A nanobody against a Bacillaceae antibiotic biosynthesis monooxygenase

The starting design was a nanobody that sat with its CDR3 against strands and helices of an antibiotic biosynthesis monooxygenase from Bacillaceae. Every structure and outcome here was predicted by computation, and none was measured. Residues are numbered sequentially along each chain, without antibody numbering.

Target sequence: MIITTFRIAVPEENAVGFEQKFSNRSKLVDQAPGFISFKLLKTKTTAGLEYILLTEWESREDHENWVRSRAHSKIHEAKTHNPLPGGITEVFEIICN

Starting nanobody: QVQLVESGGGLVQAGGSLRLSCVVSGSDSNLNNMGWYRQAPGKQRELVAAIISETFTKYVDSVKGRFTISKDNAKKTVYLQMNSLKPEDTADYFCNLFDLLGAGADVWGQGTQVTVSS

Modelled complex:
């Protein structure tokens, strides 16, 4: 089982609109094979307000299959180099619980 | 499936303006995961501007105050208004649909060329 995270800094004036985006989100990922859960996490650091989009999956392969199912471009030079400025993606293996 | 078609590129003098358009087909989204990227010859593709939510847009520092991203949900179109253009803005410009839950899974258009002459 794995956890994936996407961390992004959001200015406080934009916080309500950002949170509402996920309150009314499409539940398409919830139907993906191996999907377990989604949580939107909020924290405040010395650098400001941050959010983590957290998903849990039965396996790394299930998460990778979901990612591939969302890629629609067939352009050969289409690169996966696409961080939003300030966005960080991480993948964690669950060791115990 | 989802397709993105960019238009509005061309040749313009430094200090001039252009408006790029990106028409989205095959998606029911409200255009809240859309961005513009550019790639100059010999360089990596870079973010120019993104719509992340109804009230959250992001710009690279080099275009801040000169470029504006906007959308028209009824026309399923995303715009990039480019003012005070500089020769350094010369690039292929690409529209992008991104998915934050898809860990960067993307749809790209074919691009439109912008050339800024001095």

In CDR3, L100 and L101 lay against a hydrophobic patch formed by the target's F6, F38, L53 and L84, while D99 made a salt bridge with target R70. CDR2 rested F56 on target V10, P11 and N14, CDR1 hydrogen-bonded to target K21, and the framework leaned on the target loop around P85. Each trial made replacements in the nanobody and was compared with the best design so far, called the reference.

Trial 1 combined T55E, F98W, L100I and G102M and was computed to be unfavorable. In the reference, F98 and L100 both rested on target L84, whereas T55 and G102 only grazed the target. The variant had no reliable pose, so the harm could not be traced to any one replacement.

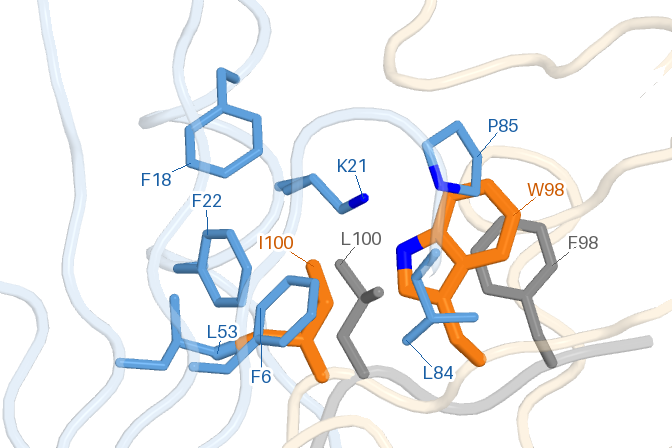
L100I and F98W near target F6, L53 and L84, with old side chains gray, new ones orange and target residues blue. Dashes in these pictures mark polar contacts in a single prediction; the text follows the consensus of the predictions, so the two can differ.

Trial 2, A103F in CDR3, also came out unfavorable. The alanine had just reached target H63, V67 and T89, and the variant could not be placed with confidence. A bulky ring may have been hard to accommodate with the surrounding loops as they then stood.

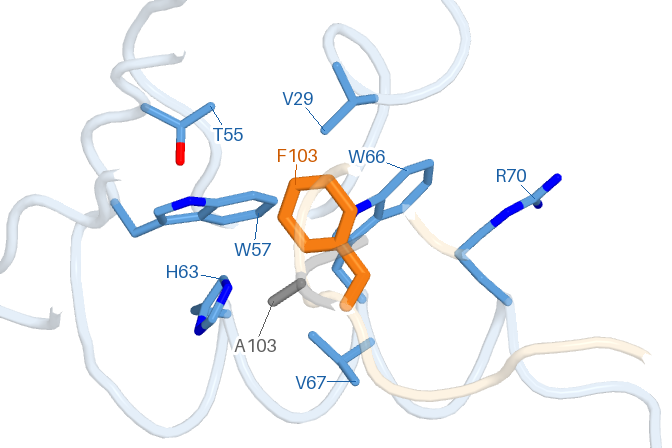
A103F, laid onto the earlier design's pose, near target H63, W66 and V67.

In trial 3, F56M was computed to be unfavorable. The phenylalanine had covered target V10, P11 and N14, and no dependable pose emerged with methionine. Although both are hydrophobic, a flexible chain may be a poor substitute for a flat ring of that shape.

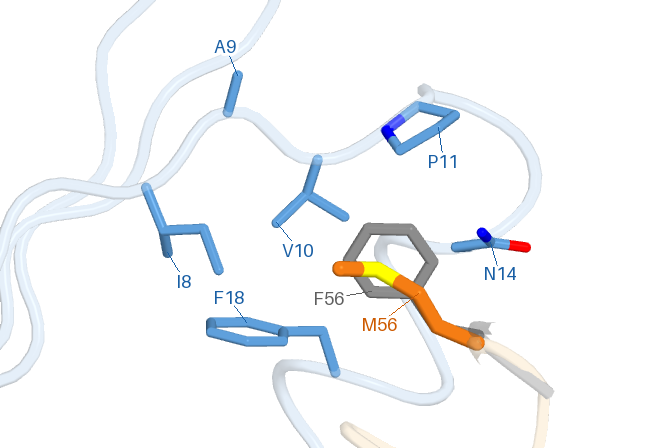
F56M beside target V10, P11, N14 and F18.

For trial 4, S53N in CDR2, the computed outcome was favorable. Serine had only brushed the target helix carrying F18, but the longer asparagine settled against its F18, K21 and F22. Nearby, binder E54 gained a salt bridge with target K21, and binder T55 a backbone hydrogen bond to target N14. A closer CDR2 fit apparently outweighed the loss of CDR1's hydrogen bonds to K21. This variant became the reference.

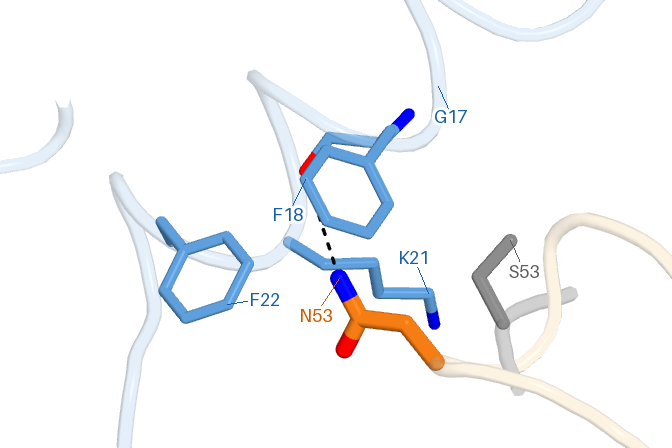
S53N with target G17, F18, K21 and F22.

Trial 5 made G102A in CDR3, which was computed to be favorable and was kept. Glycine had scarcely met target W66 and V67, whereas alanine packed against both and against R70. Binder A103 also reached target T89, and A105 reached target V67 and A71. The added methyl group probably filled a small gap and steadied the loop.

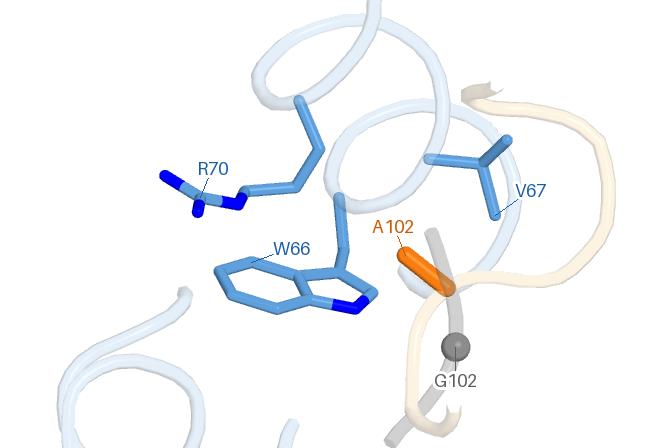
G102A with target W66, V67 and R70.

Trial 6, L100Y, was computed to be strongly unfavorable. Leucine had nestled among target F6, F22 and L53. Tyrosine kept F6 and L53, reached L84 and hydrogen-bonded to the backbone of P85, but left F22. Binder N53, L101 and A103 also lost packing, suggesting that the larger ring unsettled its neighbors more than the hydrogen bond could repay.

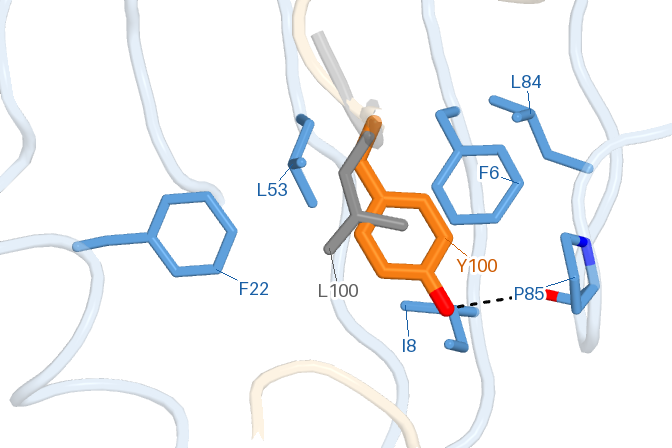
L100Y among target F6, F22, L53, L84 and P85.

Together, T55L, F98V and A105V gave a strongly unfavorable prediction in trial 7. The pose shifted. L55 still lay on target G17 and F18 but lacked the backbone hydrogen bond to N14, V98 traded target P85 for F6, and V105 lost target R70 and A71. Binder L101 also lost its backbone hydrogen bond to target W66. Both loops seemed less well seated, though no single cause could be isolated.

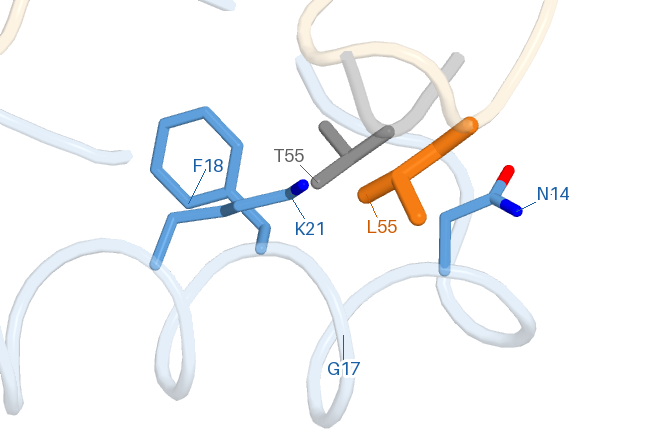
T55L near target N14, G17, F18 and K21.

In trial 8, F56W was computed to be strongly unfavorable. The phenylalanine by then touched target F18 as well as V10, P11 and N14, and tryptophan left no trustworthy pose. Taken with the methionine result, this suggested that the site selects for size and shape as well as hydrophobicity.

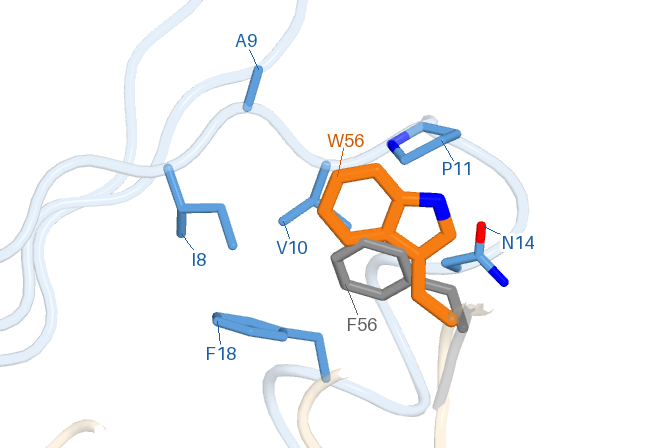
F56W beside target V10, P11, N14 and F18.

Trial 9 introduced D106G in CDR3, was computed to be favorable and supplied the next reference. Aspartate had skimmed target N82 and L84, while glycine lay loosely by target R70, A71 and H72. Binder L100 gained target F18 but lost L53, and some CDR2 packing disappeared. The contacts do not explain the gain, though glycine may have let the backbone turn more comfortably.

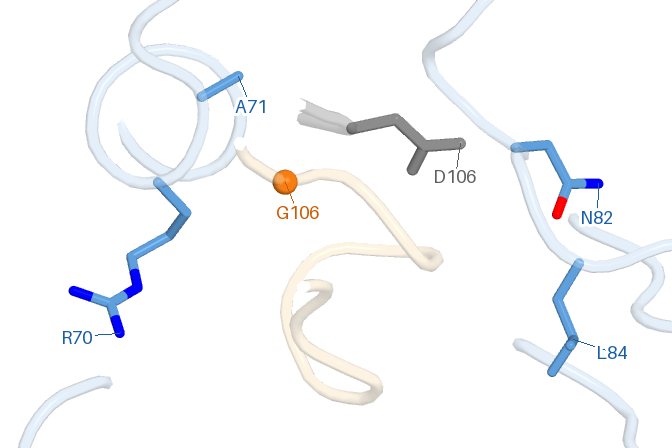
D106G with target R70, A71, N82 and L84.

The prediction for trial 10, which combined N53S, F98Y and G106D, was strongly unfavorable. Binder N53 had rested on target F18 and K21, and F98 on target L84, but the variant had no credible pose. Undoing two earlier gains plausibly contributed, although the tyrosine's share could not be separated.

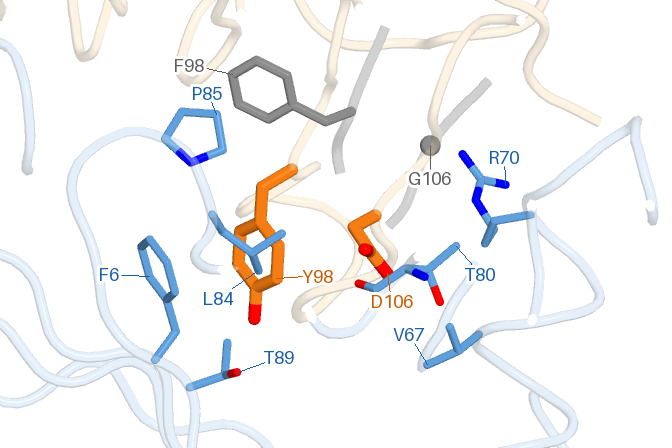
F98Y and G106D near target F6, R70, L84 and P85.

Trial 11 brought together N30D, N33S, D99S and A103F. The set was computed to be favorable, and all four were carried forward. Position 30, previously without a steady contact, now packed on target L28 and W66 and formed a salt bridge with R70, which binder D28 also paired with. S99 merely lay against that arginine, so CDR1 had taken over the charge pairing from CDR3. S33 stayed clear of the target. F103 spread across target T4, F6, H63, T89 and V91, where alanine had touched only T89. Its effect was not isolated, but the contrast with trial 2 suggested that tolerance for this ring depended on the rest of the binder.

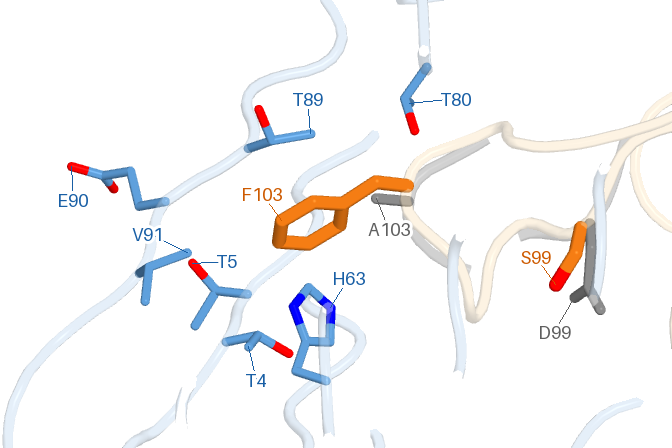
A103F and D99S with target T4, H63, T89 and V91.

In trial 12, F98Y, S99L and G106A were computed to be strongly unfavorable. Each gained something locally: Y98 met target F6, L84 and P85, L99 added target A71, and A106 made a backbone hydrogen bond to target S73. However, the pose moved, and CDR1 lost the bridge from D28 to target R70, along with contacts to target S26 and L28. The local gains may have cost the loop its seating.

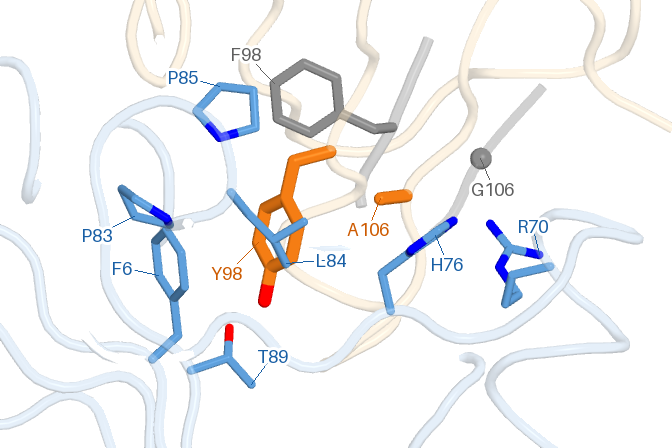
F98Y and G106A with target F6, R70, L84 and P85.

Trial 13, with D28L, N53T, E54D and T55R, gave an unfavorable computed result. Leucine could not keep the salt bridge to target R70, and the shorter D54 no longer reached target K21. T53 exchanged target F22 for F18 and K21, while R55 left target G17 and F18 and only grazed N14. Lost charge pairing and looser packing were both plausible causes.

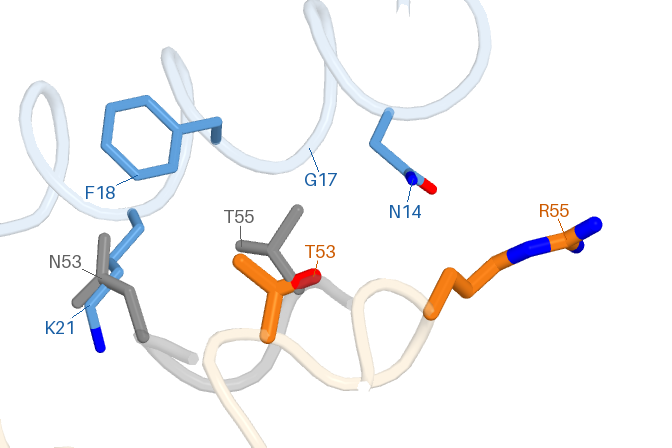
T55R and N53T near target N14, G17, F18 and K21, with the old binder laid onto the new pose.

Trial 14 applied D30N, A102G and G106D and was computed to be strongly unfavorable. No pose could be assigned with confidence. These reversions removed a charge and a methyl group that had both met target R70, and gave up the nearby glycine, so they probably weakened the same region together.

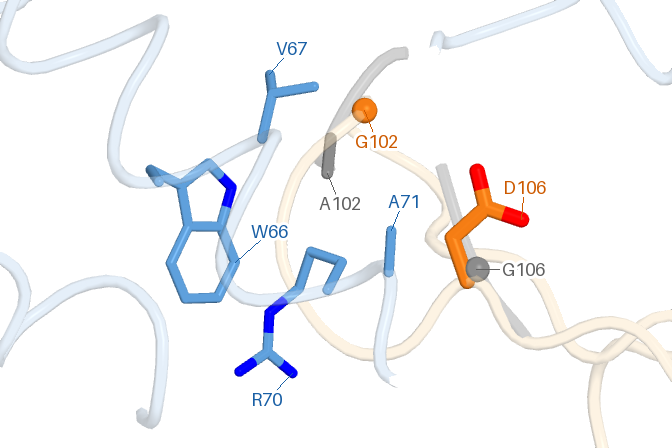
A102G and G106D, laid onto the earlier design's pose, near target W66, V67, R70 and A71.

For L31Y, E54H and F103Q in trial 15, the computation was favorable, and the variant became the reference. Where leucine had hardly touched target R70, Y31 lay against it and hydrogen-bonded to its backbone. H54 replaced the salt bridge to target K21 with packing. Q103 gave up much of the ring's packing but kept target T89 and hydrogen-bonded to the backbone of target T5. Binder N53 also bonded to the backbone of target F18. These well-placed polar groups may have compensated for the losses, though none was tested alone.

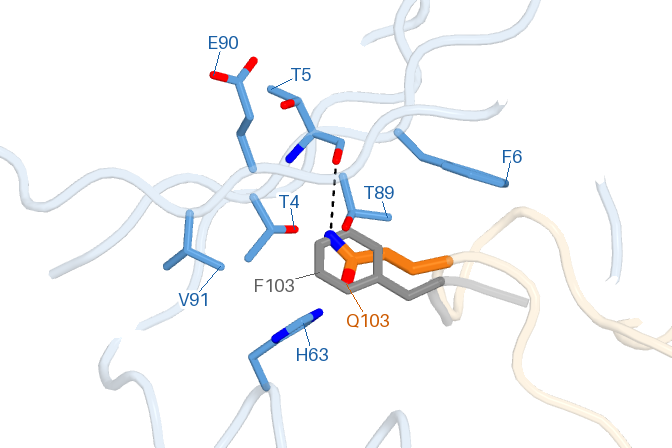
F103Q with target T4, T5, F6 and T89.

Trial 16, G106M, was computed to be unfavorable. Methionine preserved the backbone hydrogen bond that glycine now made with target H72, and CDR3 gained some packing. However, binder Y37, I52 and K58 lost contacts with target P83, L84 and P85, respectively. A side chain here may have disturbed the fit against that loop.

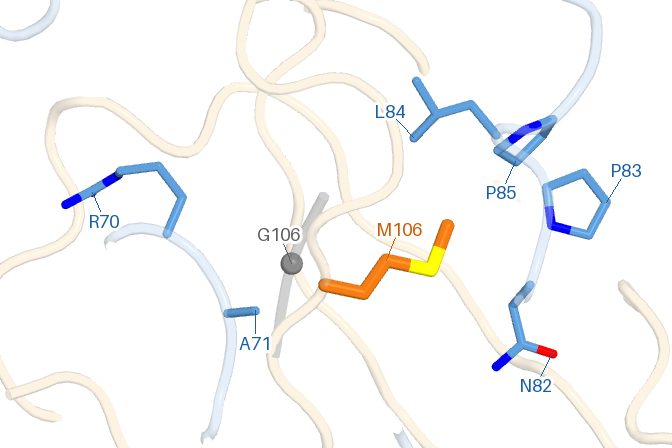
G106M with target R70, A71, P83, L84 and P85.

The best design overall came from trial 15. It was computed to be far more favorable than the start, with a confidently predicted interface, and carried N30D, L31Y, N33S, S53N, E54H, D99S, G102A, A103Q and D106G.

Final nanobody: QVQLVESGGGLVQAGGSLRLSCVVSGSDSDYNSMGWYRQAPGKQRELVAAIINHTFTKYVDSVKGRFTISKDNAKKTVYLQMNSLKPEDTADYFCNLFSLLAQGAGVWGQGTQVTVSS

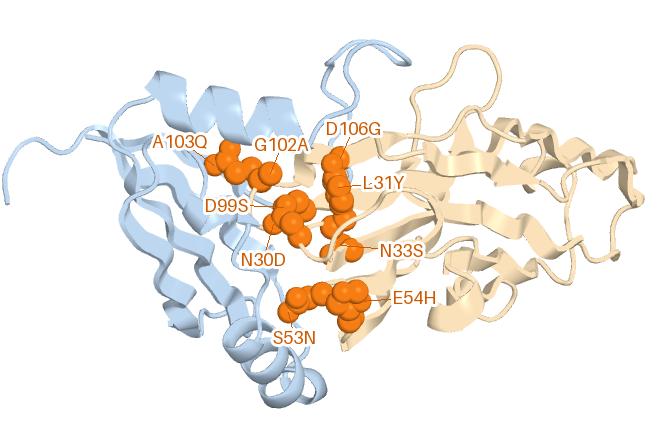
The whole final complex, with the target pale blue, the binder pale orange and side chains that differ from the start as orange spheres.

For this target, the predictions favor a hydrophobic center, with binder L100 and L101 against target F6, I8, F22, F38 and L53. In CDR2 they favor asparagine at 53 along the target's F18 helix and phenylalanine at 56 over target V10 and P11, with T55 retained between them. They also favor small CDR3 residues, alanine at 102 against target W66 and glycine at 106 beside target H72. With support only from combined replacements, they favor acidic residues at 28 and 30 and tyrosine at 31 around target R70, and glutamine at 103 near the target's T5 backbone. The changes to avoid, by these predictions, are tyrosine at 100, methionine or tryptophan at 56, a side chain at 106, and extra local packing that loosens CDR1 or pulls binder Y37, I52 and K58 from the target's P83 to P85 loop.